A lone methionine sat among the valines and phenylalanines of this binding site, a largely hydrophobic stretch of beta strands on a DUF3224 domain-containing protein from Arsenicicoccus sp. oral taxon 190. The binder was an 88-residue minibinder. All structures were models, and computation rather than experiment decided whether a substitution strengthened, weakened or maintained binding.

Target sequence: MTQIIGEFTVASVQPVDWAPEVTTALPTGHAHMVKEFTGAIEGRSITQFVFAFDAETTTGSYVAMESFEGRIGKRTGTVNFWHAATTIDGADRQDPQGTIVPRSGTGDLADLTGSVDIRIDADGTHHLVITPSPQR

Starting binder: MDEELKKVIKYALKDADEEDREEIEREIKKLAKKYPDFVPFLKRVMEEYSHRVFKSVAMVFIKNYADEDDEEAFNFAKEFFSFYLKID

Backbone model:
């Protein structure tokens, strides 16, 4: 198994006062977050978070684009990654997706590629799970 | 004063640096006075999740909303963390 795992907490969440001109049955939201990572992933990210979610039905989706600074495994630098998931009737993480944005890295992270997922423990701890692509 | 407020403050002060303790207590009291939902919400986090998760949530409110007079932003953050942590 080649997974690199870090836990993270949210240090801030700030709503962005912006809405698209198109109105749907479920308005979208937009927030910027700061996340702090510990473990085999150490550092912080700035997250651009967009979502549409209906609390009454516990149904909705999010997309997050993150700009990370710090260390992933033994590599230090910066990199972008994104992830997304859907909750349907309270069932979270339906059809999750996520990836390292290719060629977005600097420093030791310049060549990092692979998949990204979020795992949430029963005690509320959030983990970022990176599965690097095989090296050539 | 309020027993639940005292419990929440005591839990937030666990492992706090000595230099931060007065500020943490003061800001939690401010938020509790401004927002009736704050203490019940933190109590739910305290009871269901780890101290680290509780502390990170509490510090977001302390740093971003104790001195602000913006009920919509406070409610957004509370709803966000309710969703983020799956608090019923």
């Amino acid at each position: 198994m080649t997974q690199i795992i870090g836990e993270f907490t949210v240090a801030s969440v700030q709503p962005v006062d912006w809405a698209p001109e198109v109105t749907t049955a479920l308005p979208t939201g937009h927030a910027h977050m700061v996340k702090e990572f510990t473990g085999a992933i150490e550092g912080r990210s700035i997250t651009q978070f967009v979502f549409a979610f209906d609390a009454e039905t516990t149904t909705g989706s999010y997309v997050a684009m993150e700009s990370f600074e710090g260390r992933i495994g033994k590599r230090t630098g910066t990199v972008n990654f994104w992830h997304a998931a859907t909750t349907i009737d309270g069932a979270d993480r339906q059809d999750p997706q996520g990836t390292i944005v290719p060629r977005s890295g600097t420093g030791d992270l310049a060549d990092l590629t692979g998949s990204v997922d979020i795992r949430i423990d029963a005690d509320g701890t959030h983990h970022l799970v990176i599965t690097p692509s095989p090296q050539r | 004063m309020d027993e639940e407020l005292k419990k929440v403050i005591k839990y937030a002060l666990k492992d706090a640096d000595e230099e931060d303790r007065e500020e943490i207590e003061r800001e939690i009291k401010k938020l509790a006075k401004k927002y009736p939902d704050f203490v019940p919400f933190l109590k739910r986090v305290m009871e269901e999740y780890s101290h680290r998760v509780f502390k990170s949530v509490a510090m977001v409110f302390i740093k971003n909303y104790a001195d602000e007079d913006d009920e919509e932003a406070f409610n957004f953050a509370k709803e966000f963390f309710s969703f983020y942590l799956k608090i019923d």

Binder helix 4 ran along target residues E7 to Q14, with the preceding loop beside target D123. Helix 5 covered the hydrophobic patch around target M33, F49, F51 and F53. Each variant was built on, and compared with, the best design so far.

## Variant 1: Y49L

Binder Y49, in the loop before helix 4, lay against target D123 and G124. Leucine here was expected to enhance affinity, and it was kept. L49 touched only D123, while binder N64 traded its hydrogen bond with target Q14 for one to the backbone of target A11. Binder F76 and F80 also reached target V13 and V10, respectively. The benefit may have come from this resettling, since the local contacts did not explain it.

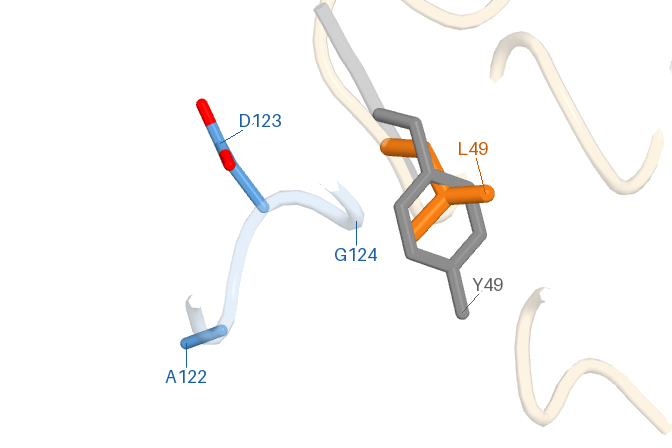
Y49L near target A122, D123 and G124, with the old side chain gray, the new one orange and target residues blue. These views use one predicted model apiece and draw its polar contacts as dashes; a bond that most other predictions lack is treated as absent in the text.

## Variant 2: V53I, F80M, K86R

Binder V53 touched target G124, F80 covered target V10, V13, M33 and F49, and K86 had no stable partner. A large drop in affinity was predicted for the combination, which was discarded. The binder shifted, with I53 still on G124 and M80 exchanging V10 for target F51. R86 formed a salt bridge with target D92 but came close to target R93. Repulsion or the altered packing could have been responsible.

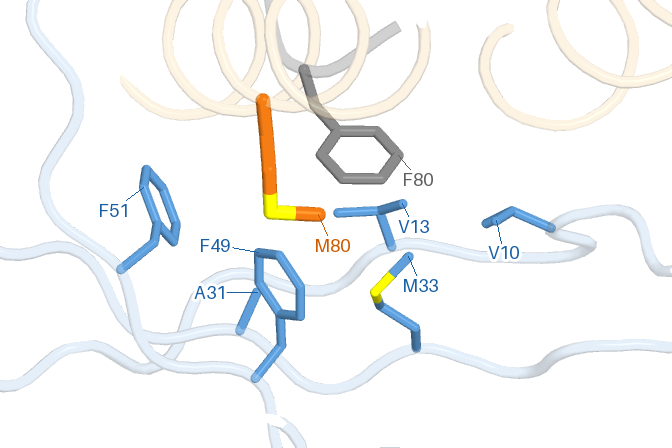
F80M among target V10, V13, M33, F49 and F51.

## Variant 3: N64D

On helix 4, binder N64 hydrogen-bonded to the backbone of target A11. Aspartate was expected to enhance affinity and joined L49 in the best design so far. D64 rested against target S12 and hydrogen-bonded to S12, Q14 and the backbone of V13. A carboxylate is a strong acceptor, which probably suited this cluster of hydroxyl and amide donors. Binder S56 also gained a hydrogen bond to the backbone of target V10.

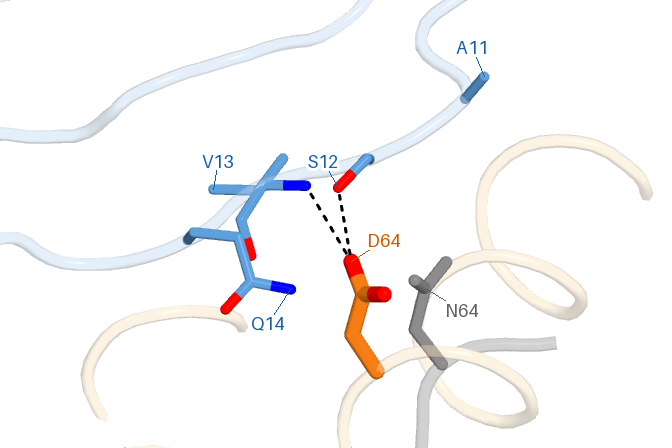
N64D beside target A11, S12, V13 and Q14.

## Variant 4: I62G

Binder I62, also on helix 4, made no lasting contact with the target. Glycine was expected to reduce affinity sharply, so isoleucine stayed. G62 made no contact either, and the changes elsewhere were modest, including loss of a salt bridge between binder K86 and target D92. Glycine favors helices poorly and offers no side chain for packing, so it likely undermined the binder's own fold.

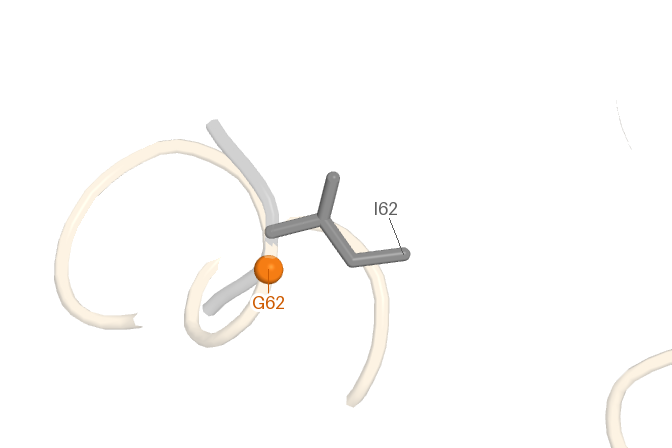
I62G, with no target residue close enough to draw.

## Variant 5: S50D, R52L, Y84M

Binder S50 shared a backbone hydrogen bond with target D123. R52 formed a salt bridge with target E7 and contacted T9 and T38, while Y84 lay on target V10 and H126, hydrogen-bonding to the latter through backbone. Predicted affinity fell steeply, and the set was dropped. D50 kept its backbone bond but put a negative charge beside D123, L52 merely grazed T9, and M84 left its partners for target M33. Any of these could have contributed.

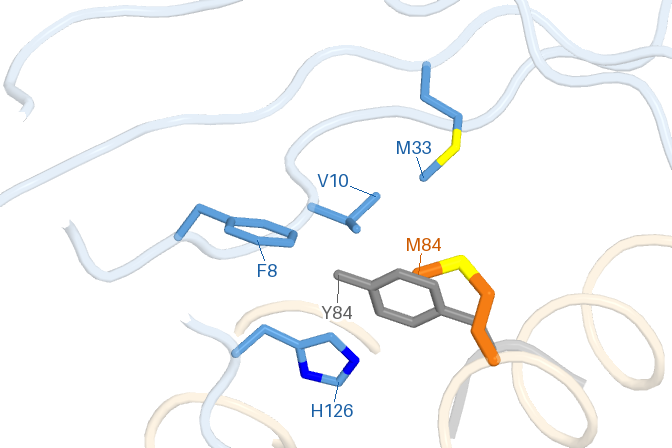
Y84M near target F8, V10, M33 and H126.

## Variant 6: K63R, E79I, L85A

These binder residues only brushed the target: K63 at A11, E79 at F53, and L85 at G124 and H126. Together the substitutions were expected to reduce affinity, and none was retained. I79 settled onto F53, but R63 and A85 had no steady partners. The extra hydrophobic contact apparently failed to offset losses elsewhere, perhaps including the packing that leucine had supplied.

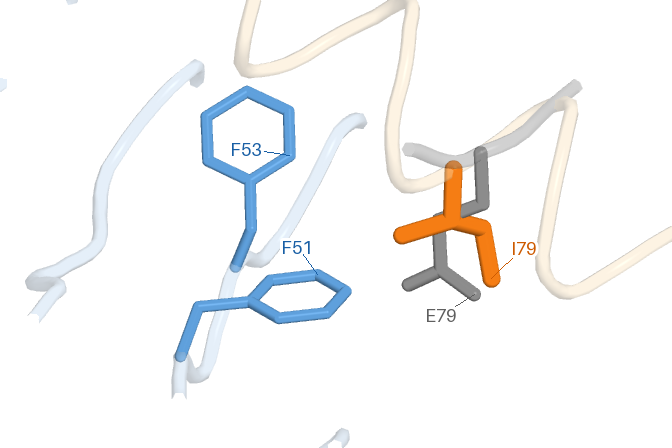
E79I beside target F51 and F53.

## Variant 7: K33R

Binder K33 sat on helix 2, with no steady target contact. Arginine left predicted affinity essentially unchanged and was not adopted. It found no partner either, as seemed reasonable for an exchange of positive residues outside the interface.

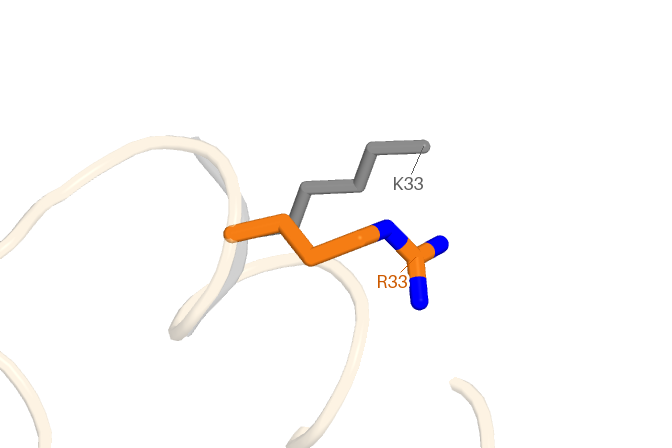
K33R, with no target residue within drawing distance.

## Variant 8: S50H

Binder S50 rested against target D123, their backbones hydrogen-bonded. Histidine was expected to preserve affinity, and serine remained. H50 kept both interactions, consistent with a main-chain bond that needed no particular side chain. The salt bridge from binder K86 to target D92 disappeared without evident cost.

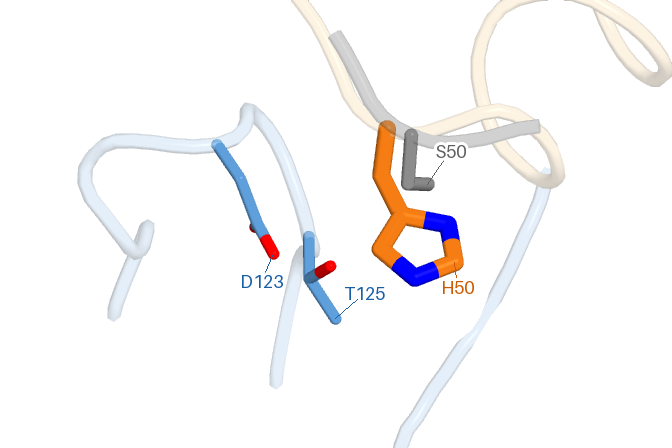
S50H near target D123 and T125.

## Variant 9: D64Y, F83Y, Y84E

Binder D64 bonded to target S12, V13 and Q14, F83 nestled among target F49, F51, F53 and Y62, and Y84 covered target V10 and H126. This variant was expected to reduce affinity greatly and was rejected. It could not be placed reliably on the target, so its contacts were unknown. Removing the carboxylate at 64 while adding polar groups to the hydrophobic face plausibly disturbed both helices' contacts.

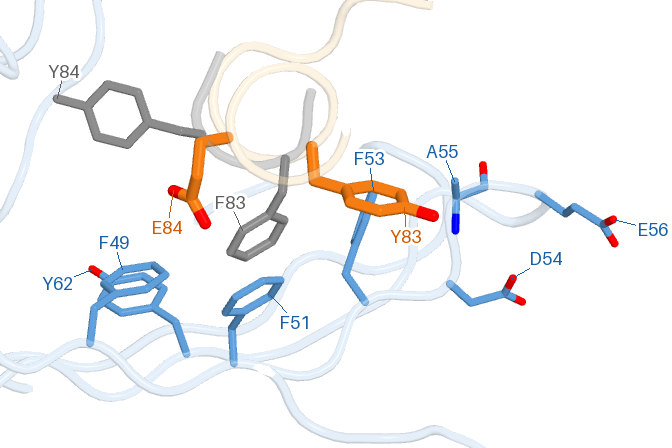
F83Y and Y84E, overlaid on the earlier design's pose, near target F49, F51, F53 and Y62.

## Variant 10: R52K

Besides its salt bridge to target E7, binder R52 touched T9 and hydrogen-bonded to T38. With lysine, affinity was expected to hold roughly steady, and arginine was left in place. K52 retained the salt bridge and the T9 contact but not the T38 bond, suggesting that a long, positive side chain was sufficient.

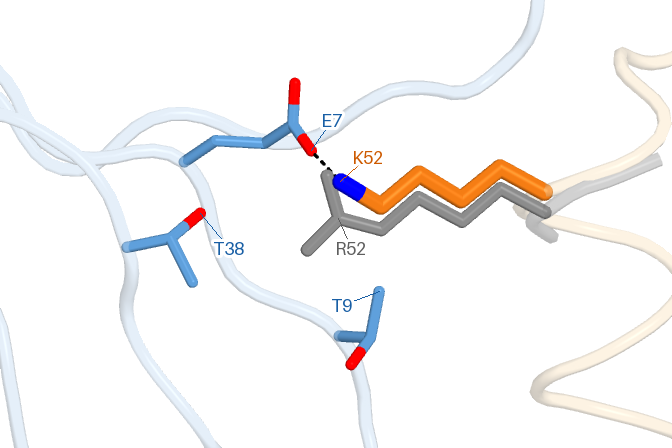
R52K beside target E7, T9 and T38.

## Variant 11: S50R, R52N, F83I

Binder S50 contacted target D123, R52 paired with target E7, and F83 occupied the target's aromatic cluster. The prediction was a severe loss of affinity, so the substitutions were abandoned. No dependable binding arrangement emerged. Asparagine could not supply a salt bridge and isoleucine lacked a ring, but neither could be blamed individually.

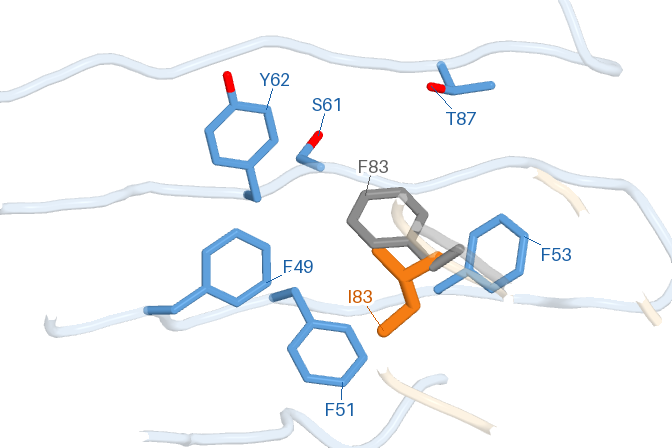
F83I, superimposed on the earlier design's pose, among target F49, F51, F53 and Y62.

## Variant 12: V60R, E79S, F83R

Binder V60 lay against target V10, A11 and V13, E79 skimmed target F53, and F83 sat among the target's aromatic rings. Affinity was expected to fall heavily, and the variant was set aside. Its position on the target was too uncertain to read contacts from. Long, charged arginines at two hydrophobic contact points were the likely problem.

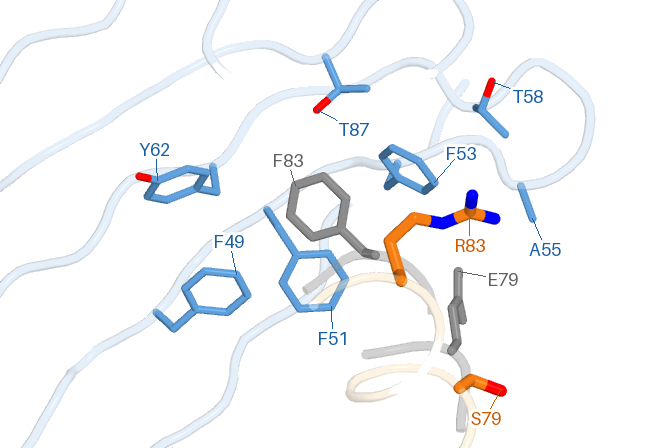
F83R and E79S near target F49, F51, F53 and Y62.

## Variant 13: S56N, F76Q, F80V

Binder S56 touched target T9 and hydrogen-bonded to the backbone of V10. On helix 5, F76 covered target P15, A31 and F51, and F80 covered target V13, M33 and F49. The trio was expected to enhance affinity, and all three were carried forward.

N56 kept serine's contacts, Q76 touched only P15, and V80 added F51 to its predecessor's partners. Binder A77 and E79 now packed against target V13 and F51, respectively. Removing two bulky rings may have let helix 5 sit closer, although no substitution was tested alone.

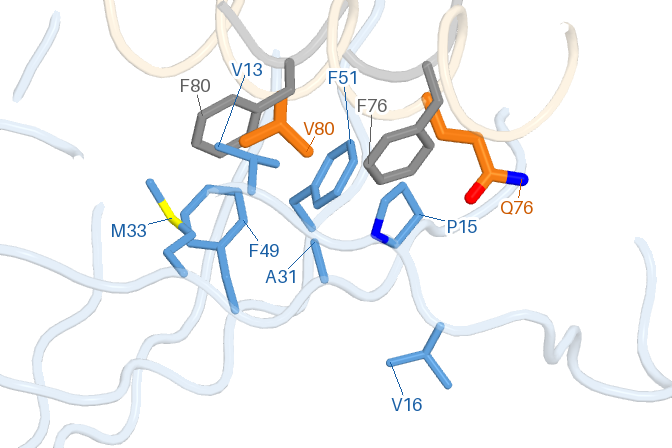
F80V and F76Q near target V13, P15, A31, M33, F49 and F51.

## Variant 14: L49Y

This substitution restored the original tyrosine where binder L49 touched target D123. Little change in affinity was expected, and leucine stayed. Y49 regained its contact with target G124 to no clear benefit. Leucine's earlier advantage therefore seemed to depend on the rest of the interface.

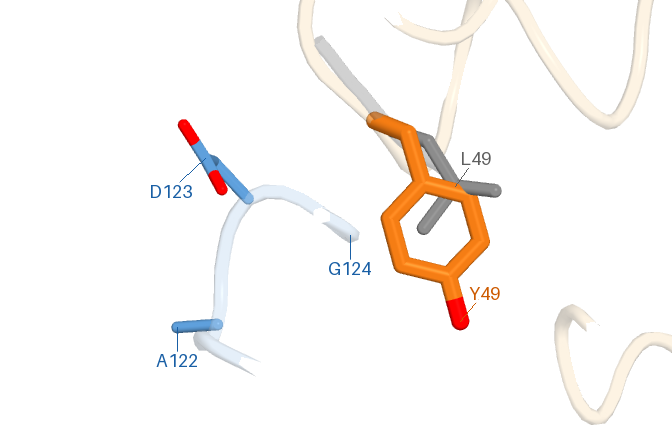
L49Y beside target A122, D123 and G124.

## Variant 15: N56H, F83L, K86F

Binder N56 contacted target T9 and V10. F83 reached target G60 and S61 as well as the aromatic cluster, and K86 touched target T87 and paired with D92. Reduced affinity was predicted, and the set was not kept. H56 preserved its contacts, but L83 lost G60 and S61, and F86 only grazed target T58. Binder D64 also lost its bond to the backbone of target V13. Several small losses probably added up.

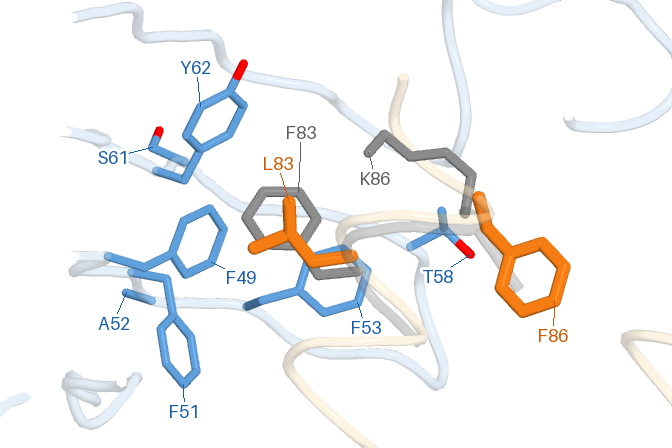
F83L and K86F near target F49, F51, F53, T58, S61 and Y62.

## Variant 16: E79N

Binder E79 leaned on target F51 from helix 5. Asparagine was expected to leave affinity about the same and was not taken up. N79 made only glancing contact with target F51 and F53, implying that neither glutamate's charge nor its packing mattered much.

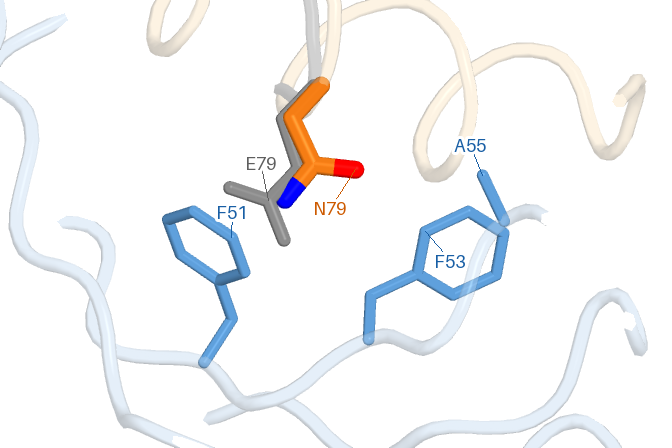
E79N near target F51, F53 and A55.

## Variant 17: I62G

Binder I62 still had no steady target partner in the updated design. Glycine was again expected to reduce affinity drastically and was rejected. This time the model gave no trustworthy placement, reinforcing the inference that isoleucine supported the structure presenting helix 4.

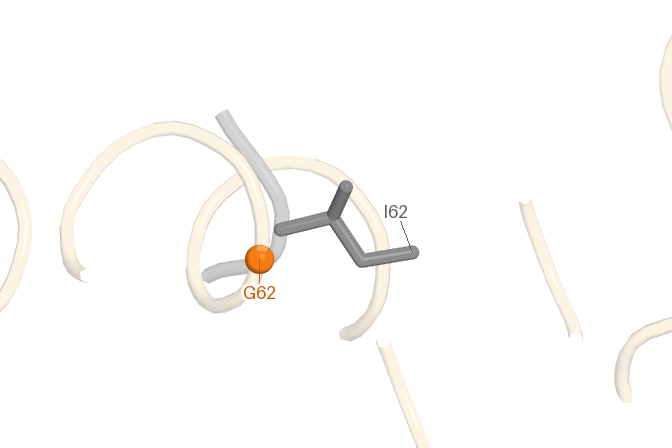
I62G overlaid on the earlier design's pose, with no target residue near enough to show.

## Variant 18: D88I

The binder's C-terminal D88 lightly touched target A55 and T58. Isoleucine was expected to reduce affinity, so aspartate remained. I88 packed against target F49 and Y62, but binder A77, E79 and V80 lost their respective contacts with target V13, F51 and M33, and A77 and V80 reached target P15 and A31 instead. The hydrophobic tail may have pulled helix 5 out of its preferred seat.

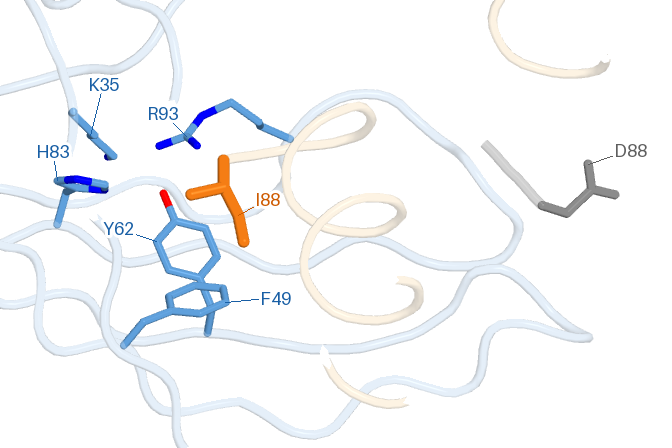
D88I near target K35, F49, Y62 and R93, with the old binder laid onto the new pose.

## Variant 19: Y84E

Binder Y84 packed against target F8, V10 and H126, with a backbone hydrogen bond to H126. Glutamate lowered the predicted affinity and was discarded. E84 kept that bond but lost the ring's packing and lay against target M33 instead. A carboxylate was probably a poor replacement for an aromatic ring on this nonpolar surface.

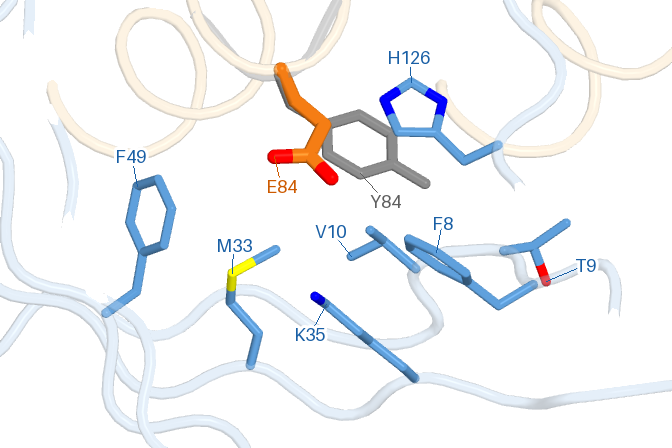
Y84E among target F8, V10, M33 and H126.

## The resulting design

Variant 13 was the best overall, carrying Y49L, S56N, N64D, F76Q and F80V. Its interface was confidently modelled, and its affinity was expected to be much higher than that of the starting binder.

Final binder: MDEELKKVIKYALKDADEEDREEIEREIKKLAKKYPDFVPFLKRVMEELSHRVFKNVAMVFIKDYADEDDEEAFNQAKEVFSFYLKID

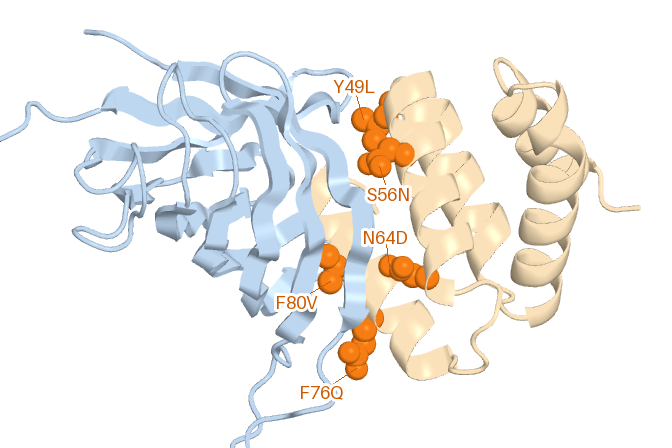
The final complex, with the target pale blue, the binder pale orange and side chains that differ from the start as orange spheres.

The predictions favored a hydrophobic center with well-matched polar edges. On binder helix 5, that meant Y84 against target F8, V10 and H126, F81 over target V10 and V13, and F83 in the target's aromatic cluster, though F83 was only ever replaced alongside other residues. A compact V80 over target M33 was favored in combination with Q76 and N56.

On helix 4, the preferred pattern was aspartate at 64 for target S12 to Q14, a small hydrophobic residue at 60, a hydrogen-bonding side chain at 56 for the backbone of target V10, and arginine or lysine at 52 for target E7. Binder positions 49, 50 and 79 tolerated some variation.

The predictions most clearly disfavored glycine at binder position 62, glutamate at 84 and isoleucine at 88. Combined substitutions also cautioned against arginine on the hydrophobic face and acid beside target D123. Extra hydrophobic contact was no guarantee of higher predicted affinity, especially when it disturbed the seating of helix 5.